# Fitting a helical minibinder to a MarR family regulator

A binder for this site had to cover a long hydrophobic surface interrupted by lysine and arginine side chains, burying the oily parts without stranding the charges. The target was a MarR family transcriptional regulator from Eubacteriales, possibly a single domain of it.

Target sequence: MNIDKFKELIDSCFVAKKITETMEELPKGFKPRHIHVIDSIYQLSKEKSDVRISDVSSKLNVTTPSITKLINELEEKAVVEKYTISDDKRVILVKLTELGMKYHQYYVTDYHTLWADKLEDISDEDADKVVYIINRIMDTIPKMR

The binder was a 68-residue miniprotein with two helices and an N-terminal loop.

Starting design: MNLYEMDDDELYEYMDRLEEQIRRVLEELEEAEESGDSEESEELMEELMSLFQAFIAALIIYFYMMFA

The two are predicted to dock like this:
Amino acid sequence: MNIDKFKELIDSCFVAKKITETMEELPKGFKPRHIHVIDSIYQLSKEKSDVRISDVSSKLNVTTPSITKLINELEEKAVVEKYTISDDKRVILVKLTELGMKYHQYYVTDYHTLWADKLEDISDEDADKVVYIINRIMDTIPKMR
Amino acid sequence: MNLYEMDDDELYEYMDRLEEQIRRVLEELEEAEESGDSEESEELMEELMSLFQAFIAALIIYFYMMFA
């Protein structure tokens, strides 16, 4: 790849960050981080019967205090519920409420389906080339010597 | 710095700062290549790659946040 083509690739990445201009508005008081926590709880609950706040923290690579704050906000909105089990009441567990499951369906699952439909004309082969190029760039050691 | 601790506004602003730095490095790289300063060109290319990798990392996290 010559330098002029590399500059074109860089410019395309600058344009890509404008994706937020096309995003659907979230419910009042919600930020993208809340949706990410909802999805994390959803995914973890398929692997574990009891999901800890620390499990969410590890999955998202975010500090436990930061996750606790987001979970408390979601509990206030009735999206997440905290609970304990009788054997260890010091361990705080989390799950999605019925409303939380509806938000996951709409803001994660249906959203992903909508984008897949919009991008139907892009072949898997072409998408693989983009994935390869990004990974190859990220694996490059910046030092030339 | 933990990019996962940033919210969407912070990530966007961080990417704006990286974009500005990348544009300056690209201008300096063009000047170094025109003057034939191969040592400066190599140093600028290393800086460019490092900045662009930081931008890509932030962009990936931003997309994960926005697309869940």

Every structure and effect on binding described here was predicted by a model, and none was measured. Each mutant was made from the running best and compared with it, and all edits were to the binder.

## Helix 2 and the N-terminal loop

M49V left predicted binding about the same, and the starting design remained the running best. Met49, in helix 2, had reached the target's Phe6, Thr140 and Pro142, whereas the shorter valine kept only Thr140. The binder's Phe52 and Leu59 picked up contacts with target Leu9 and Cys13, respectively, which may have compensated.

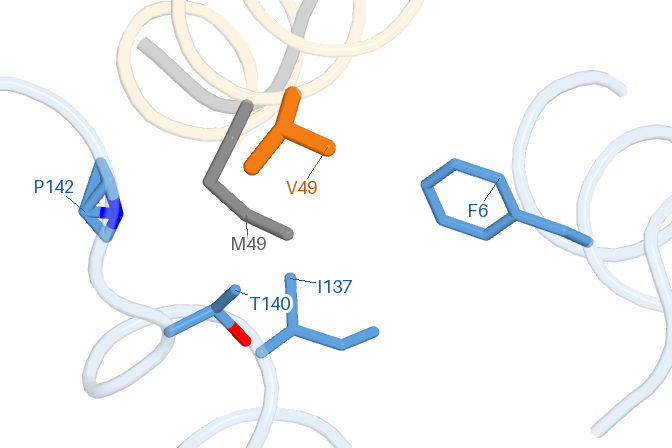
M49V is shown near target Phe6, Thr140 and Pro142, with the old side chain gray, the new one orange and target residues blue. Dashes in these pictures mark polar contacts in a single prediction; only those that persist from model to model count as bonds in the text.

M49V/M66Q was predicted to impair binding severely and was dropped. Met66, near the end of helix 2, had rested against the target's Thr20, Met23 and Pro32; glutamine retained only Pro32, and the binder's N-terminal loop also lost contacts. Since M49V alone had been tolerated, M66Q was the likely cause, perhaps because a polar amide suited this largely nonpolar patch poorly.

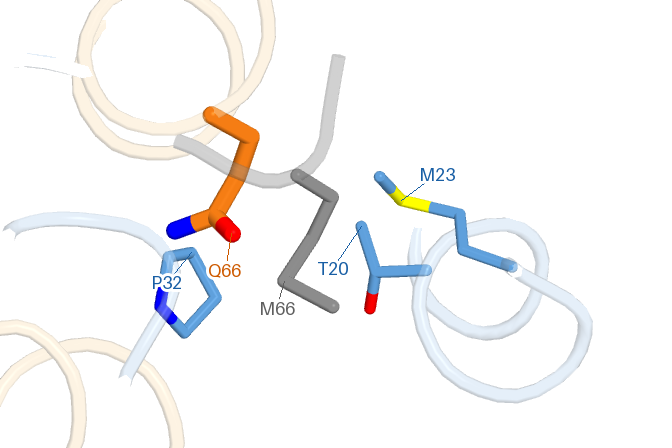
M66Q is shown beside target Thr20, Met23 and Pro32.

With N2Q/M49A, predicted binding was weaker, so neither edit was kept. Gln2 lost the hydrogen bond that Asn2 had made to the backbone of target Asn61, and the binder's Tyr4 and Glu5 gave up contacts nearby. Ala49 only grazed target Pro142. Either the loosened loop or the much smaller side chain at 49 could have been responsible.

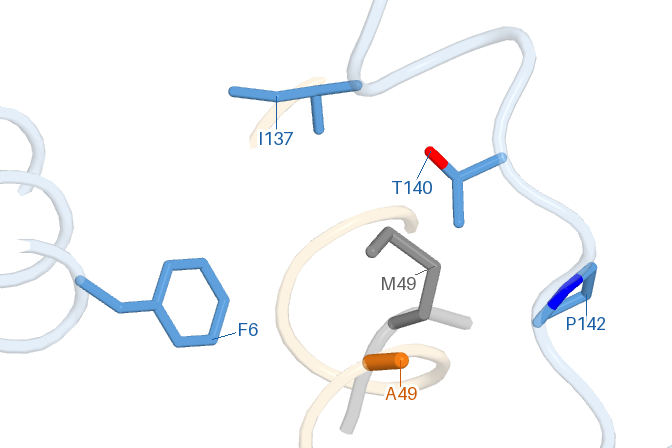
M49A is shown near target Phe6, Thr140 and Pro142.

M65I was predicted to improve binding and became the running best. Isoleucine, late in helix 2, lay against the target's Pro32 and Arg33 just as methionine had, while the binder's Met49 lost touch with target Thr140. The contacts did not explain the gain, though a branched, less flexible side chain may have paid less entropy to settle there.

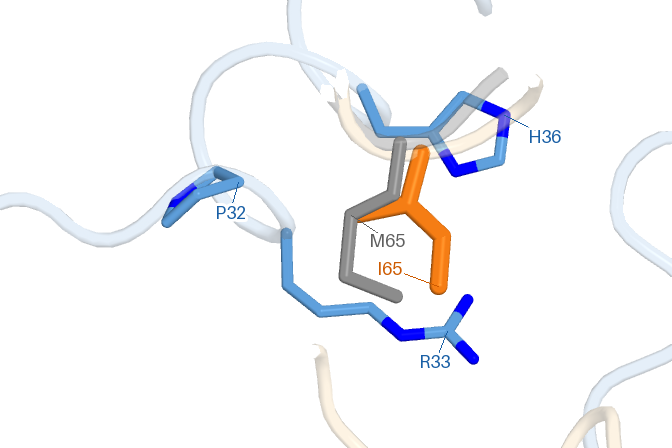
M65I is shown beside target Pro32, Arg33 and His36.

E5I/A68L scored far below the running best and was discarded. In the N-terminal loop, Glu5 had hydrogen-bonded to the target's Thr63 and Ser66, which an isoleucine side chain cannot do, and Ile5 made no lasting contact. The neighboring Tyr4 lost its hold too. At the C-terminus, Leu68 bonded to target His36 through the backbone but gave up alanine's contacts with target Ile35 and His112. Both ends were disturbed, so the blame could not be assigned.

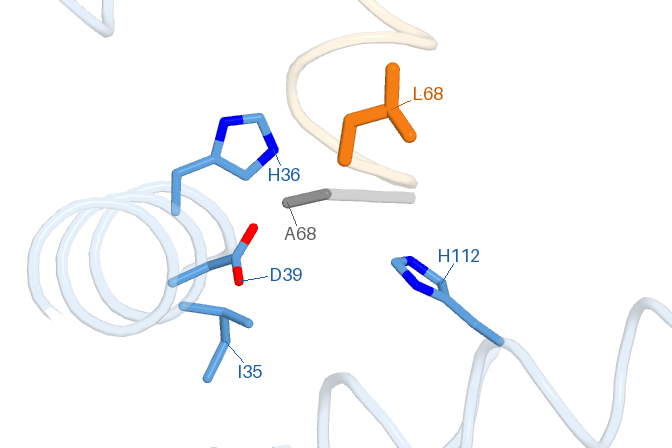
A68L is shown among target Ile35, His36, Asp39 and His112.

L3I was inferior by the score and was not retained. Both leucine and isoleucine at this loop position merely brushed target Arg33, so the contacts offered no explanation. Branching closer to the backbone might have altered the loop's preferred shape.

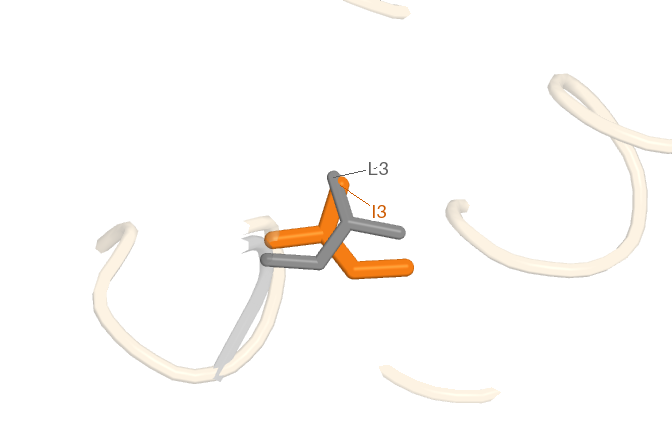
L3I is shown with no target residue close enough to draw.

## Helix 1 and the C-terminal half of helix 2

D8N/I22M was predicted to be highly damaging and was rejected. Asp8, at the start of helix 1, had touched target Pro32, and Ile22 had leaned on target Phe14. The mutant could not be placed reliably on the target, so its contacts were unknown. Removing an acid near target Lys31 and Arg33 was one possible cause, and changing the fit against Phe14 was another.

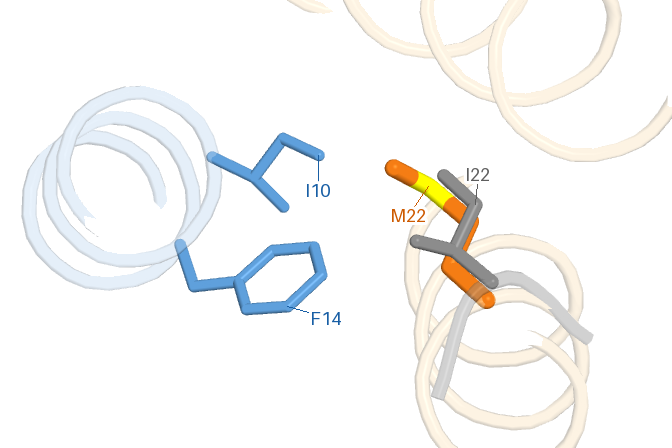
I22M is shown near target Ile10 and Phe14.

E33A was predicted to be tolerated but brought no gain, and the running best stood. Neither glutamate nor alanine at this helix 1 position made a persistent target contact, suggesting that its charge mattered little to the interface.

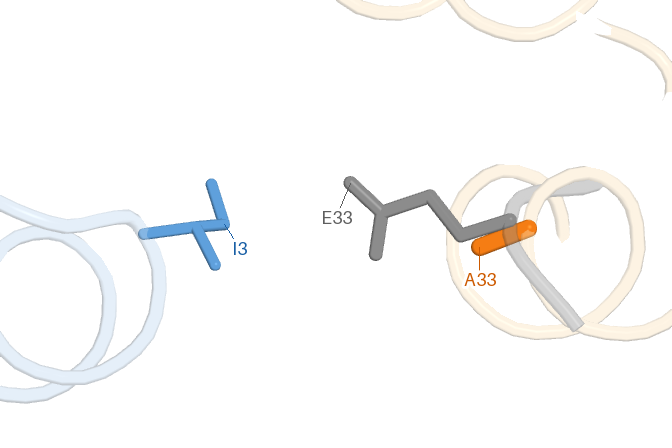
E33A is shown with target Ile3.

I56V/F63L scored below the running best and was set aside. In helix 2, Val56 still met target Met138, although the binder's Gln53 no longer did. Leu63 kept the phenylalanine's contact with target Ile19 but lost Ala16. Shrinking both side chains may have loosened the hydrophobic face, but this mutant did not separate their effects.

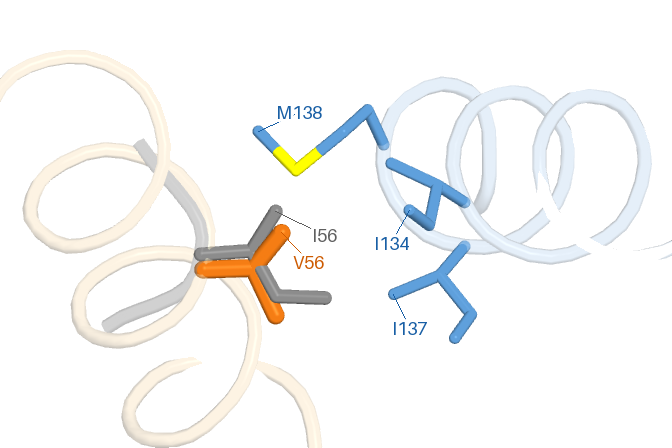
I56V is shown beside target Ile134, Ile137 and Met138.

F63V/Y64R made no clear difference to predicted binding and was not adopted. Val63 hardly reached target Ile19, and Arg64 only skimmed target His36, against which Tyr64 had rested. The binder's Met66 gained a contact with target Ile19, possibly covering for the missing ring. An aromatic residue at 63 was therefore not essential in this combination, which cautioned against reading the previous loss as a simple matter of size.

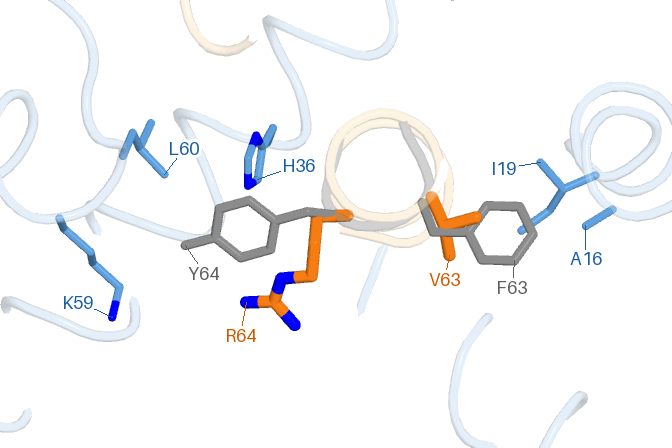
F63V/Y64R is shown near target Ala16, Ile19, His36 and Leu60.

Predicted binding was much weaker for L26A/I65L, and the running best was unchanged. Alanine in helix 1 lost the contact Leu26 had made with target Lys7. Leu65 still lay against target Pro32 and Arg33 and added a backbone hydrogen bond to His36, but the binder's Tyr4, Glu5 and Ala68 all lost contacts. New salt bridges to target Lys7 and Lys31 did not rescue the mutant. Lost bulk at 26 and altered shape at 65 were both plausible causes.

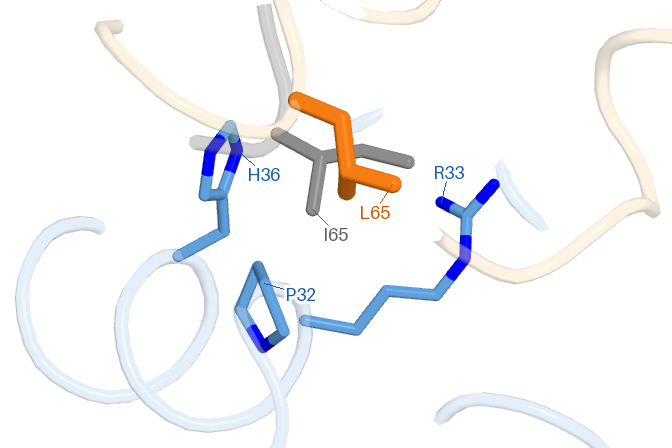
I65L is shown beside target Pro32, Arg33 and His36.

## The binder surface facing target Lys17 and Arg33

D7N/D8S was predicted to impair binding heavily and was abandoned. Asp7 had sat loosely beside the target's Lys31 and Arg33, with Asp8 against Pro32. With both charges gone, the model found no dependable placement for the binder. Both mutants lacking Asp8 had now behaved this way, hinting that acidity here helped orient the binder, though Asp8 was never changed alone.

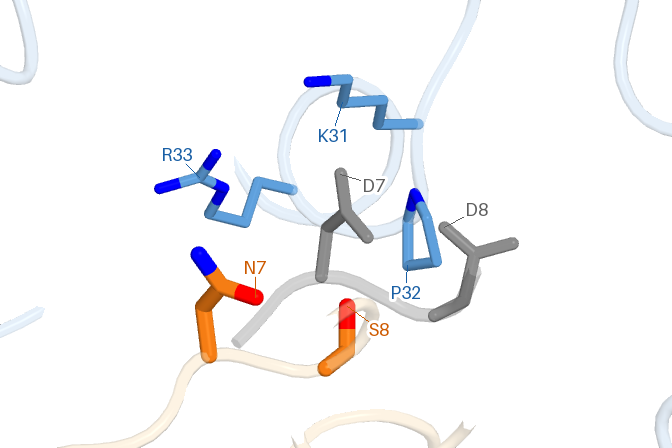
D7N/D8S is shown near target Lys31, Pro32 and Arg33.

Y12F/E19R proved far inferior by the score and was not kept. Phe12 preserved the tyrosine's contact with target Lys17, and Arg19 still touched target Phe14. However, Glu19 had formed a salt bridge with Lys17, and arginine put a positive charge beside that same lysine. Repulsion along helix 1 was the more obvious explanation, although the lost tyrosine hydroxyl could have contributed.

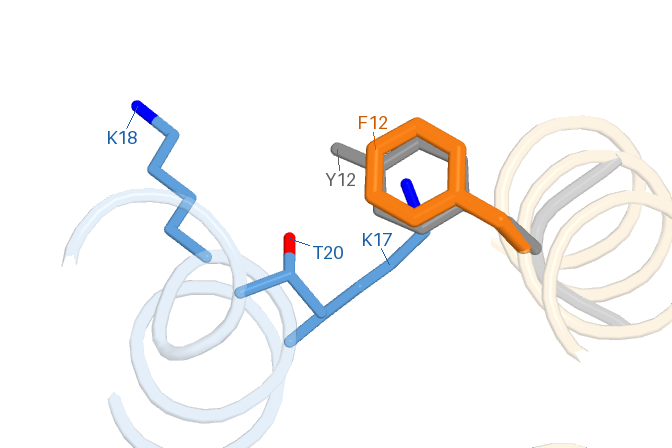
Y12F is shown beside target Lys17, Lys18 and Thr20.

Y4A weakened predicted binding and was dropped. The backbone hydrogen bond from this loop residue to target Arg33 survived, as it needed no particular side chain, but the ring's contact with target Asn61 disappeared. The tyrosine thus appeared to supply useful packing beyond the main-chain bond.

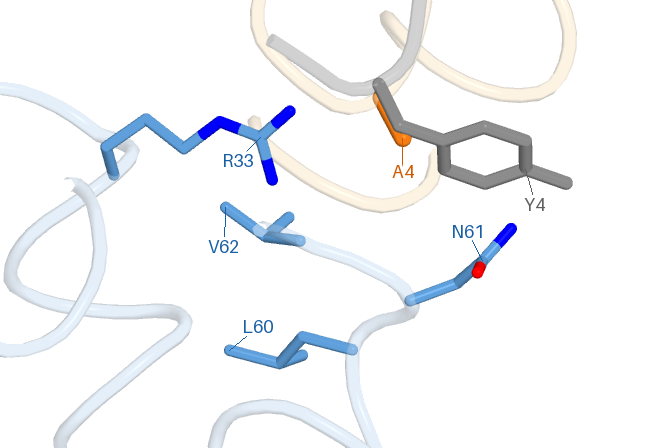
Y4A is shown near target Arg33, Leu60 and Asn61.

## Helix 2 and the target's terminal segments

E46S/Y64R was predicted to be advantageous and became the running best, with Ile65 retained. Glu46 had lain along the target's Lys143 and Met144, hydrogen-bonding to the Met144 backbone; the smaller serine bonded to the backbone of target Pro142 instead. Arg64 again made only glancing contact with target His36, and the binder's Ala68 exchanged His36 for target Val108. Serine may have fitted the target's tail more neatly, but neither edit was tested alone, so the gain belonged to the pair.

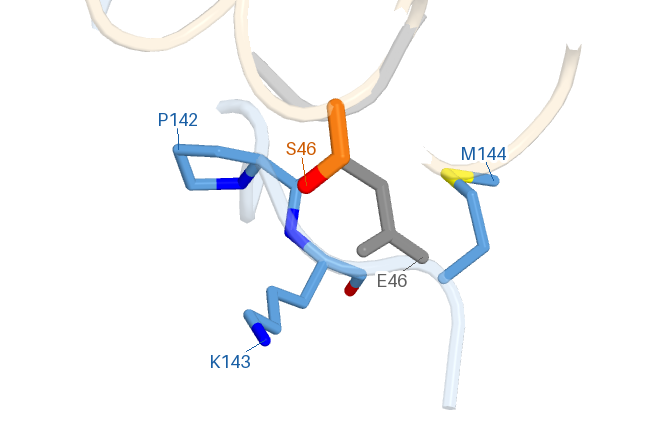
E46S is shown beside target Pro142, Lys143 and Met144.

E40R scored level with the running best and was not carried forward. Neither side chain, early in helix 2, held a stable contact with the target, which probably explained why even a charge reversal went unnoticed.

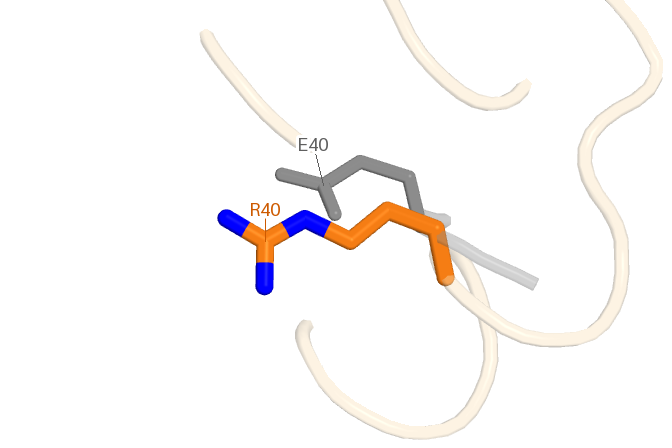
E40R is shown with no target residue within drawing distance.

I56V on its own was predicted to be tolerated, without a gain that would displace isoleucine. Valine kept the contact with target Met138 despite being a carbon shorter. This pointed toward F63L, or the combination, as the source of the earlier I56V/F63L loss, although the background had since changed.

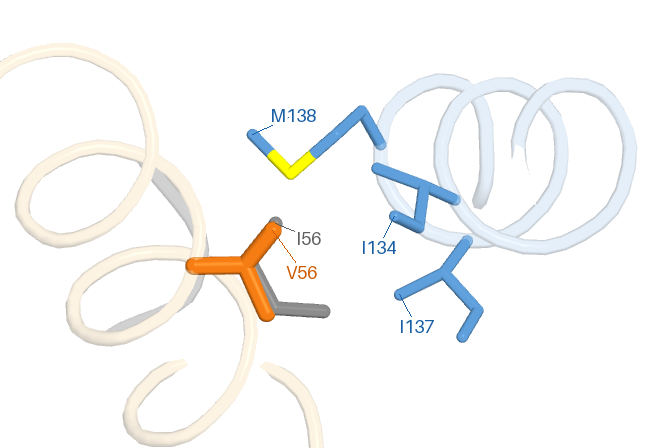
I56V is shown against target Ile134, Ile137 and Met138.

For L26I/S41A, predicted binding was essentially unchanged, and the running best stayed. Ile26 maintained leucine's contact with target Lys7, the binder's Glu30 gained a salt bridge to that lysine, and position 41 remained clear of the target. Either branched side chain seemed able to cover the lysine's aliphatic stem.

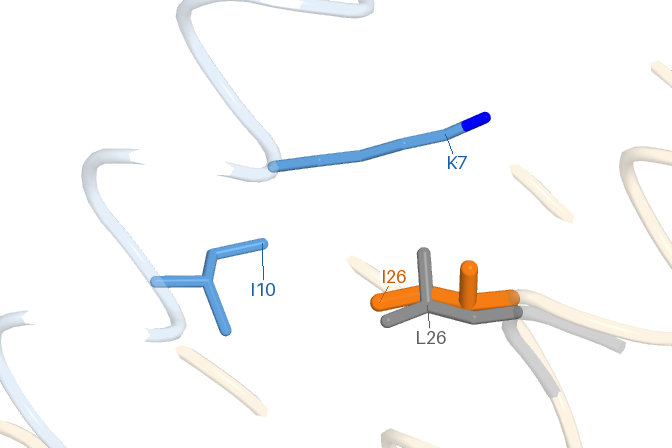
L26I is shown near target Lys7 and Ile10.

## The interface as a whole

The best design carried E46S/Y64R/M65I. It scored far above the starting design, and its interface was predicted with confidence.

Final design: MNLYEMDDDELYEYMDRLEEQIRRVLEELEEAEESGDSEESEELMSELMSLFQAFIAALIIYFRIMFA

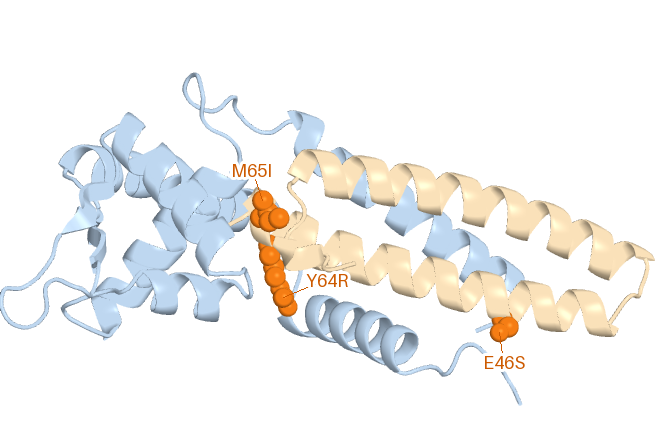
The final complex is shown with the target pale blue, the binder pale orange and side chains that differ from the start as orange spheres.

The predictions favored a continuous hydrophobic face on binder helix 2. Met45, Leu48, Phe52 and Phe55 covered the target surface running from Ile3 to Phe14, Phe67 met target Tyr111 and Trp115, and Gln53 hydrogen-bonded to the target backbone at Ile137 and Thr140, though none of these was edited. Among the tested binder positions, isoleucine was preferred to methionine at 65, methionine appeared much better than glutamine at 66, and valine was acceptable at 49 or 56. Serine at 46 with arginine at 64 was favored as a pair.

Around that face, the predictions favored binder acids opposite the target's basic residues: Asp7, Asp8 and Asp9 near Lys31 and Pro32, and Asp16 and Glu19 at Lys17. They also favored keeping Leu3, Tyr4 and Glu5 in the binder's loop, and leucine or isoleucine at 26. The changes to avoid, mostly inferred from paired edits, were neutralizing those acids, placing a positive charge beside target Lys17, and stripping the loop of its ring or hydrogen-bonding groups. Edits at binder positions 33, 40 and 41, which made no steady target contact, offered no predicted benefit.